# Designing a minibinder for a halobacterial output domain

An acidic surface with exposed hydrophobic side chains poses a double problem: a binder has to cover the nonpolar groups without stranding the nearby charges away from water. The target here, a halobacterial output domain-containing protein from Halobacteria (possibly a single domain of it), presented such a surface.

Target sequence: MGPENQEQQLLVEYEIPADESVSMAAVHAVSSLKECEPWELSPLYRTIDPEMLDDLCESQRDGIVKFVYSGFHITVEEGEYLLLRPADHG

The starting design was a 90-residue minibinder that faced the target with helices 1 and 3.

Starting sequence: SEEAERAYLKETAERMREYLEEVRAIIENSGLSEEEKRERKEAVDENIRLVDEFLEIAETGSPEEVREAFRELKESIRDLQEYLRRPPQQ

Structure prediction before any mutation:
Amino acid sequence: MGPENQEQQLLVEYEIPADESVSMAAVHAVSSLKECEPWELSPLYRTIDPEMLDDLCESQRDGIVKFVYSGFHITVEEGEYLLLRPADHG
Amino acid sequence: SEEAERAYLKETAERMREYLEEVRAIIENSGLSEEEKRERKEAVDENIRLVDEFLEIAETGSPEEVREAFRELKESIRDLQEYLRRPPQQ
Repeated sequence: MGPENQEQQLLVEYEIPADESVSMAAVHAVSSLKECEPWELSPLYRTIDPEMLDDLCESQRDGIVKFVYSGFHITVEEGEYLLLRPADHG
Repeated sequence: SEEAERAYLKETAERMREYLEEVRAIIENSGLSEEEKRERKEAVDENIRLVDEFLEIAETGSPEEVREAFRELKESIRDLQEYLRRPPQQ
């Protein structure tokens, strides 16, 4: 098994509810993984403009959007899933 | 100490306020109908008002009053988060 397989073992999948924005999903997923309240995180807007993130994900529904938030690499797949990986090794 | 606790709860409430403002902005930029945006923003605004009320209690209240008000605030925000995750009414 190569290094790529070990990185996949660290991935956490979060299914985005149909009516939840990617921005809200990112905050909720990270707070859940850190076992903290969302207000204990740095606000999302200090990392990425939530409006821009949501618009980009809507326009890129066939593609992949990646960003870093609150210590996680986050990948958005088709506006349906977040894939989260700790950023400490990135 | 009770002084350190009061300071911590006030700081936490200020972070809650910042989180709620971010949520409000995300709702405003969403693709939801104007009616759904209004309803969700009203729920967020009510919780921002509760944060401001807590901050007033935290200035002059007894330690027990401050703890109780904070517990009620946290419960209200938790209820808001559950409400915001549900699909909009059709």

All structures and outcomes came from computational predictions assessed at the interface, not from measurements. Each variant was made from the baseline, the best design up to that point.

## Isoleucine in place of Val23

Val23, on binder helix 1, rested against the target's Met24. Enlarging it to isoleucine was predicted to be harmless but no improvement, and the edit was not kept. Isoleucine touched the same methionine, its extra carbon apparently adding little.

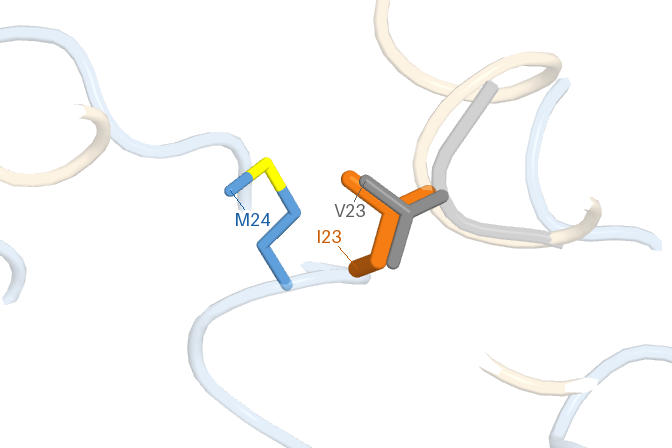
Isoleucine (orange) in place of Val23 (gray), with the target's Met24 (blue). Throughout, dashed lines are the polar contacts of just the one model drawn; the text counts only contacts that most of the models share.

## Tyrosine in place of Met16

Tyrosine replaced Met16, a helix 1 residue lying against the target's Trp39. Computed binding went down. The variant could not be placed reliably, perhaps because a rigid ring did not fit where flexible methionine had.

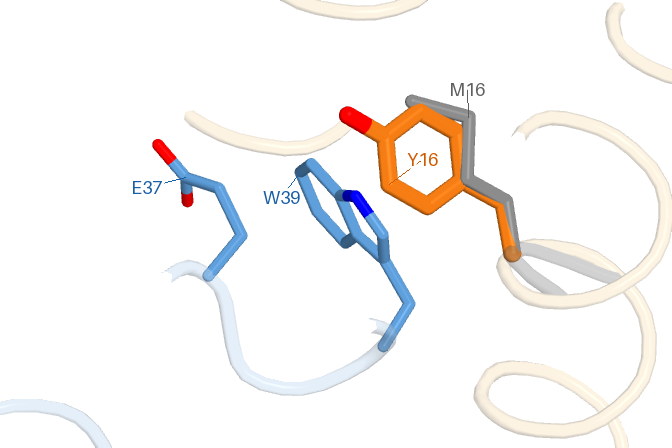
Tyrosine in place of Met16, overlaid on the earlier pose, with target Glu37 and Trp39.

## Lysine in place of Asn29

Asn29 of helix 1, which touched the target's Glu51, became lysine. The calculation disfavored the edit and gave no dependable binding arrangement. An opposite charge near Glu51 was evidently not enough to replace the short, neutral amide.

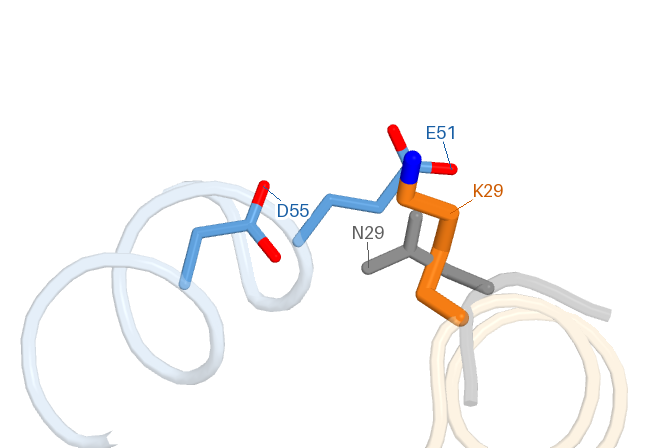
Lysine in place of Asn29, with target Glu51 and Asp55.

## Asparagine in place of Arg85

On helix 3, Arg85 leaned on the target's His28. With asparagine there, the design was less likely to bind, by the model. Its position on the target became uncertain, possibly because asparagine could not reach the histidine.

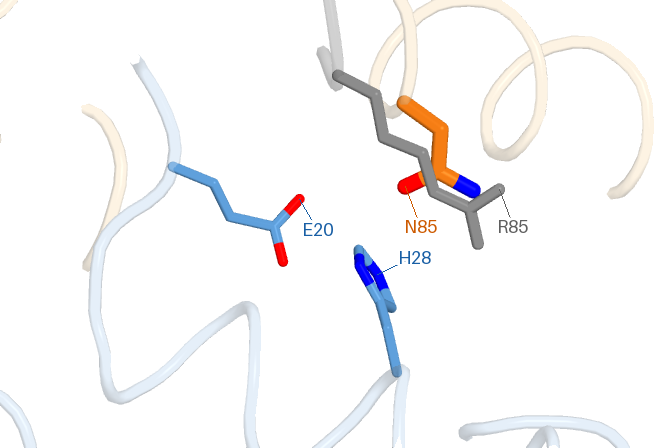
Asparagine in place of Arg85, with target Glu20 and His28.

## Lysine in place of Arg15

Arg15 on helix 1 only grazed the target's Trp39 and Leu41. Exchanging it for lysine was predicted to boost binding, and this variant became the baseline. Lys15 settled against Trp39, suggesting that the slimmer side chain fitted beside the ring more easily while keeping the positive charge.

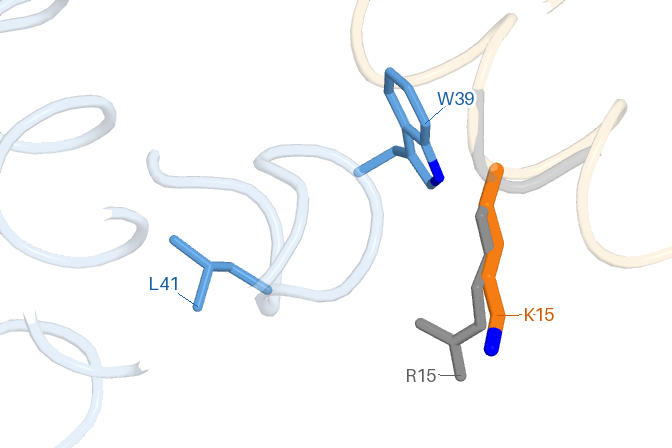
Lysine in place of Arg15, with target Trp39 and Leu41.

## Methionine in place of Ala25

Ala25 on helix 1 had no consistent partner on the target. Methionine there left computed binding about level, so the baseline stood. It reached the target's Tyr45 and Pro50, but the cost of immobilizing a long side chain may have offset that packing.

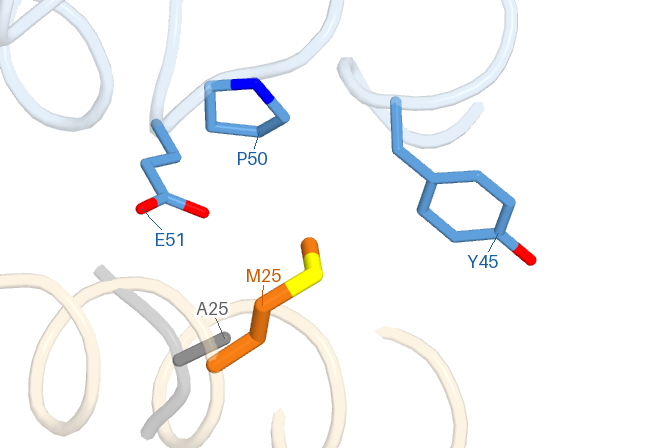
Methionine in place of Ala25, with target Tyr45, Pro50 and Glu51.

## Glycine in place of Glu18

Glu18 on helix 1 lay against the target's Pro43 and Tyr45 and hydrogen-bonded to the tyrosine. Reducing it to glycine was predicted to be harmful, and no well-defined complex emerged. Glycine removed the contacting side chain and may also have loosened the helix.

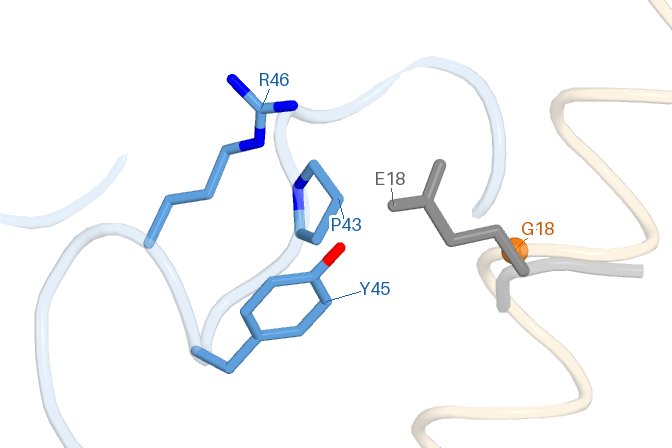
Glycine in place of Glu18, with target Pro43, Tyr45 and Arg46.

## Alanine in place of Arg85

This edit trimmed Arg85, the binder's contact with target His28, to alanine. Computed binding fell, and the docking was unreliable. Since alanine suits helices well, the missing arginine side chain was a likelier cause than a weakened helix.

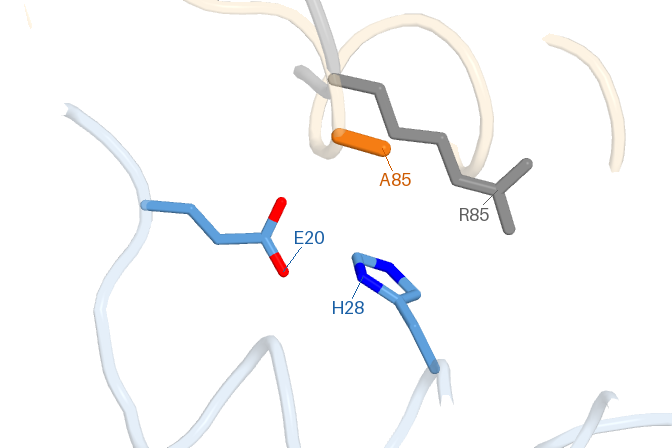
Alanine in place of Arg85, with target Glu20 and His28.

## Glutamine in place of Ile26

Ile26 on helix 1 nestled among the target's Ser23, Met24 and Pro50. Glutamine there was predicted to diminish binding, leaving no trustworthy placement. A polar amide probably suited this largely nonpolar patch poorly.

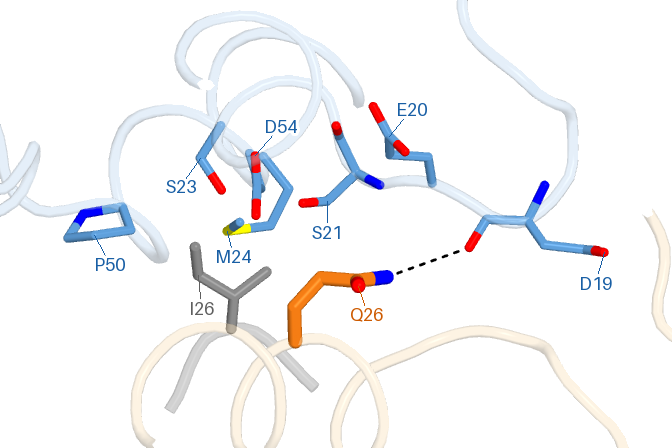
Glutamine in place of Ile26, with target residues including Ser23, Met24 and Pro50.

## Methionine in place of Ile77

Methionine replaced Ile77, which met the target's Trp39 from helix 3. Computed binding rose sharply, and the edit joined Lys15 in the baseline. Met77 still touched Trp39, while the binder's Gln81 gained contact with that ring and its Glu22 with target Pro50. The unbranched side chain may have let both helices seat more closely.

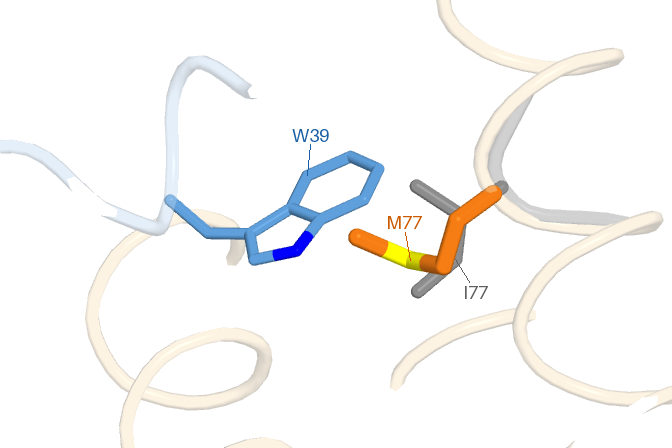
Methionine in place of Ile77, with target Trp39.

## Asparagine in place of Pro88

Pro88, in the binder's terminal loop, sat against the target's Asp19. Asparagine there was favored by the calculation and carried forward. Asn88 only brushed Asp19, so its contacts did not explain the gain, although removing proline could have relaxed the loop.

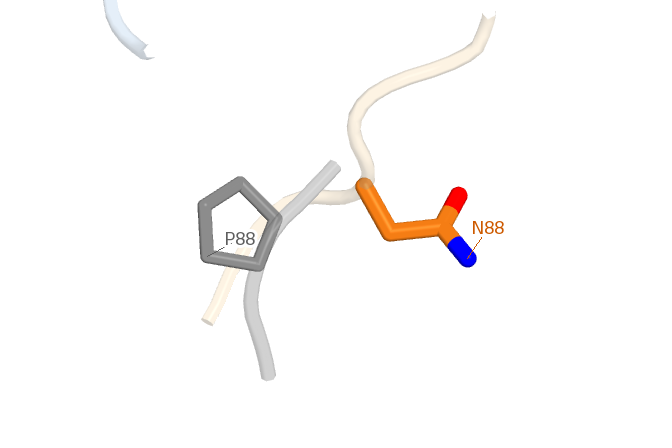
Asparagine in place of Pro88, with the old binder overlaid on the new pose.

## Lysine in place of Glu42

Glu42 on helix 2 made no lasting contact with the target. Reversing its charge with lysine was predicted to be neutral, and the baseline was retained. Lysine found no partner either, consistent with a position outside the interface.

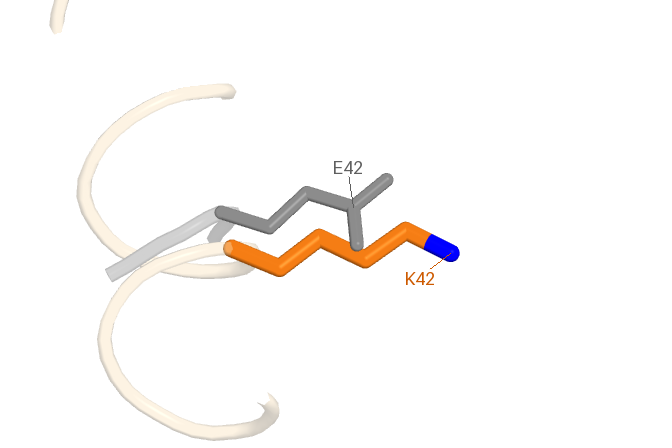
Lysine in place of Glu42, with no target residue near enough to draw.

## Glycine in place of Glu18 on the updated baseline

Glu18 now formed a salt bridge with the target's Arg46, alongside its contacts with Pro43 and Tyr45. Substituting glycine made the design far less likely to bind, by the model. Gly18 held none of these contacts, and the lost salt bridge may explain why the penalty was steeper than before.

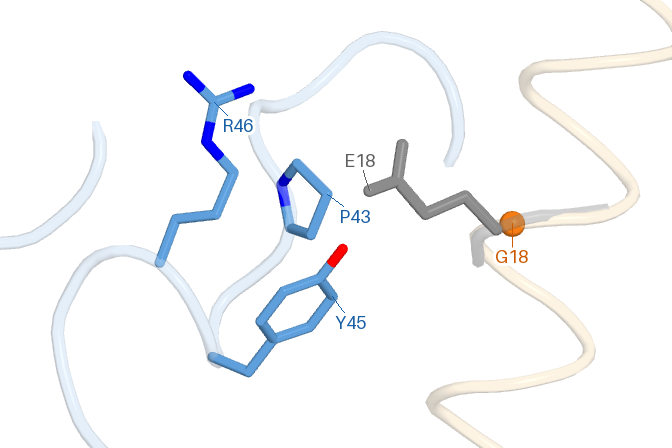
Glycine in place of Glu18, with target Pro43, Tyr45 and Arg46.

## Leucine in place of Arg85

In this baseline, Arg85 touched the target's His28 and also hydrogen-bonded to its Ser31. Leucine there was strongly disfavored by the calculation, with no convincing bound arrangement. Hydrophobic bulk apparently could not stand in for arginine's reach and polar tip.

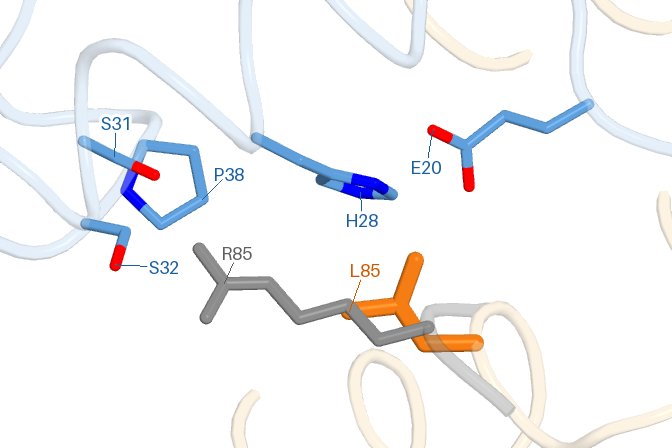
Leucine in place of Arg85, overlaid on the earlier pose, with target residues including His28 and Ser31.

## Tyrosine in place of Asn88

The loop residue Asn88, in marginal contact with target Asp19, became tyrosine. Computed binding hardly moved, and asparagine stayed. Tyrosine had no stable partner, which suggested that the earlier gain owed more to losing proline than to any particular side chain.

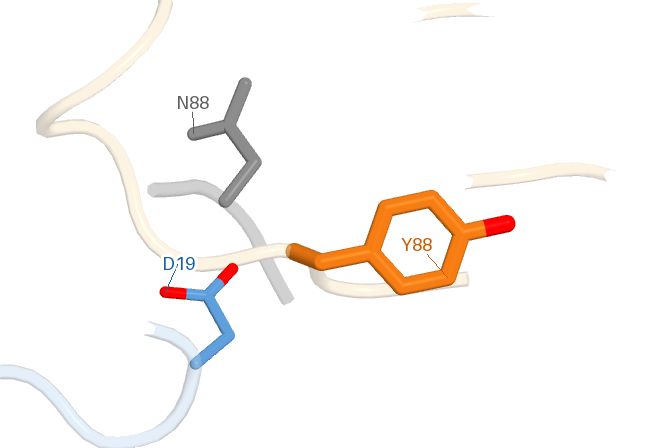
Tyrosine in place of Asn88, with target Asp19.

## Glutamine in place of Tyr19

Tyr19 on helix 1 pressed against the target's Pro38 and Trp39. Changing it to glutamine was predicted to be very harmful, and the binder's placement became doubtful. Glutamine probably lacked the broad, flat face needed against those rings.

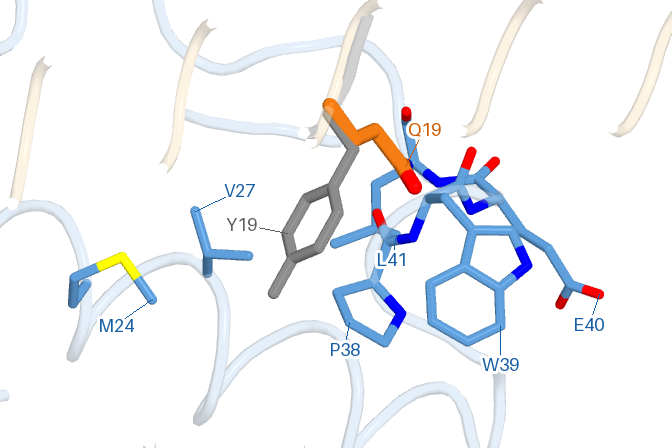
Glutamine in place of Tyr19, overlaid on the earlier pose, with target residues including Pro38 and Trp39.

## Phenylalanine in place of Met16

Met16, still against the target's Trp39, was exchanged for phenylalanine. Computed binding dropped steeply. Phe16 also touched Trp39, so the contacts alone did not account for the loss. Taken with the tyrosine variant, it pointed to a poor fit for aromatic rings here.

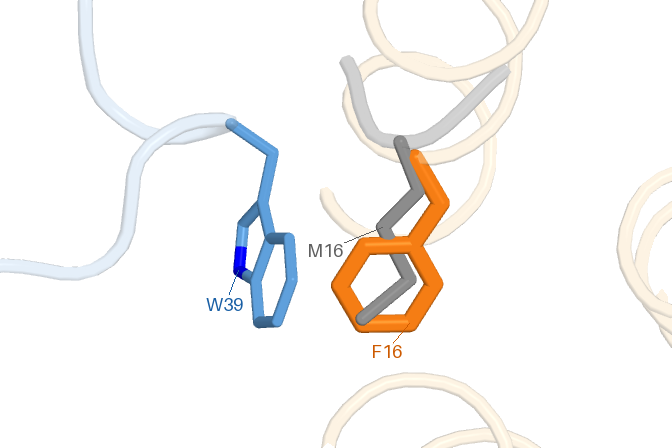
Phenylalanine in place of Met16, with target Trp39.

## Aspartate in place of Ile26

Aspartate replaced Ile26 amid the target's Ser23, Met24 and Pro50. The edit was predicted to diminish binding. Asp26 kept contact with Met24 and hydrogen-bonded to target Ser21, including its backbone, but lay near the like-charged Asp54.

Elsewhere, the binder's Lys15 regained contact with target Trp39, and its Tyr19 met target Met24 and hydrogen-bonded to His28. However, the binder's Glu18 and Glu22 left target Pro43, and the salt bridge to Arg46 disappeared. Repulsion and lost contacts probably outweighed the new bonds.

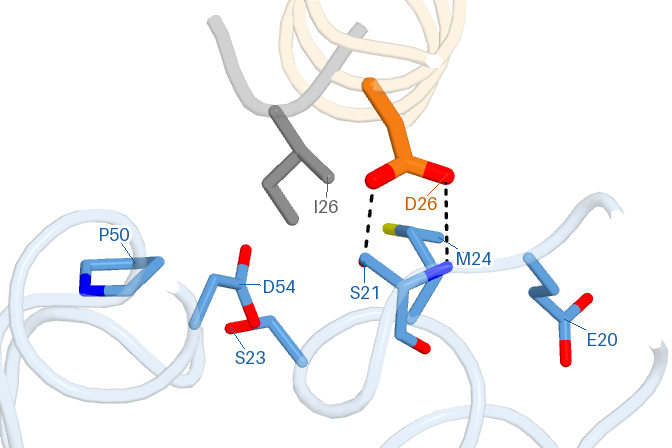
Aspartate in place of Ile26, with target residues including Ser21, Met24 and Asp54.

## Leucine in place of Glu18

Leucine replaced Glu18, the partner of target Pro43, Tyr45 and Arg46. The variant was less likely to bind, by the model. Leu18 merely skimmed Tyr45 and Arg46. Because leucine favors helices, the loss implicated glutamate's own contacts, beyond any flexibility that glycine had introduced.

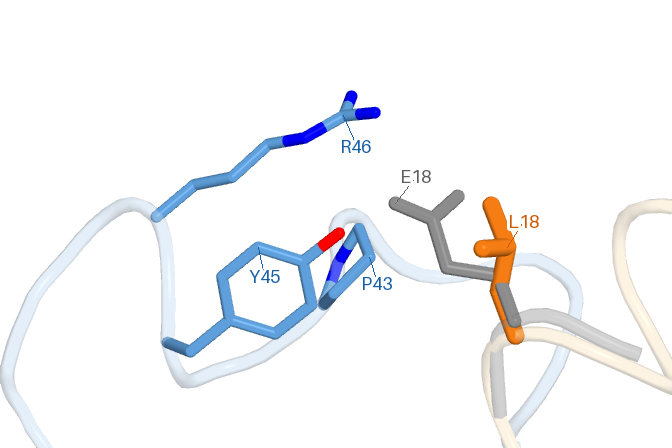
Leucine in place of Glu18, with target Pro43, Tyr45 and Arg46.

## The resulting design and what the target wanted

The best design carried lysine in place of Arg15, methionine in place of Ile77 and asparagine in place of Pro88. Its predicted binding was far better than that of the starting design, with a confidently modelled interface.

Final sequence: SEEAERAYLKETAEKMREYLEEVRAIIENSGLSEEEKRERKEAVDENIRLVDEFLEIAETGSPEEVREAFRELKESMRDLQEYLRRPNQQ

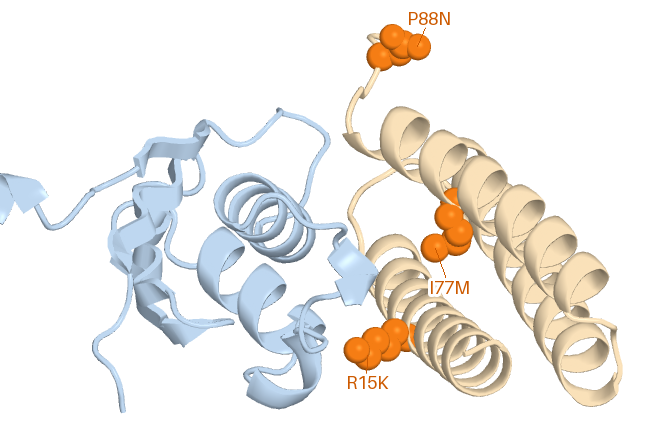
The final complex, with the target pale blue, the binder pale orange and the changed side chains as orange spheres.

The predictions favored surrounding the target's Trp39 with flexible methionines at binder positions 16 and 77 and an aromatic tyrosine at 19. They also favored nonpolar isoleucine at 26 against target Met24 and Pro50, glutamate at 18 for target Tyr45 and Arg46, and a long arginine at 85 for target His28 and Ser31. Lysine at 15 and replacing proline at 88 were predicted to be helpful, though neither position held a firm contact in the final complex.

Other modelled contacts went untested. The binder's Glu22 hydrogen-bonded to the backbone of target Leu44 and Tyr45, its Gln81 touched target Pro38 and Trp39, and its Arg40 and Arg78 formed salt bridges with target Asp19 and Glu37, respectively.

The calculation disfavored aromatic rings at binder position 16, loss of the carboxylate at 18 or the ring at 19, polar or acidic residues at 26, lysine at 29 and shorter side chains at 85. Extra bulk at 23 or 25 brought no computed benefit, and the largest predicted gain came from reshaping an existing contact with the target's Trp39.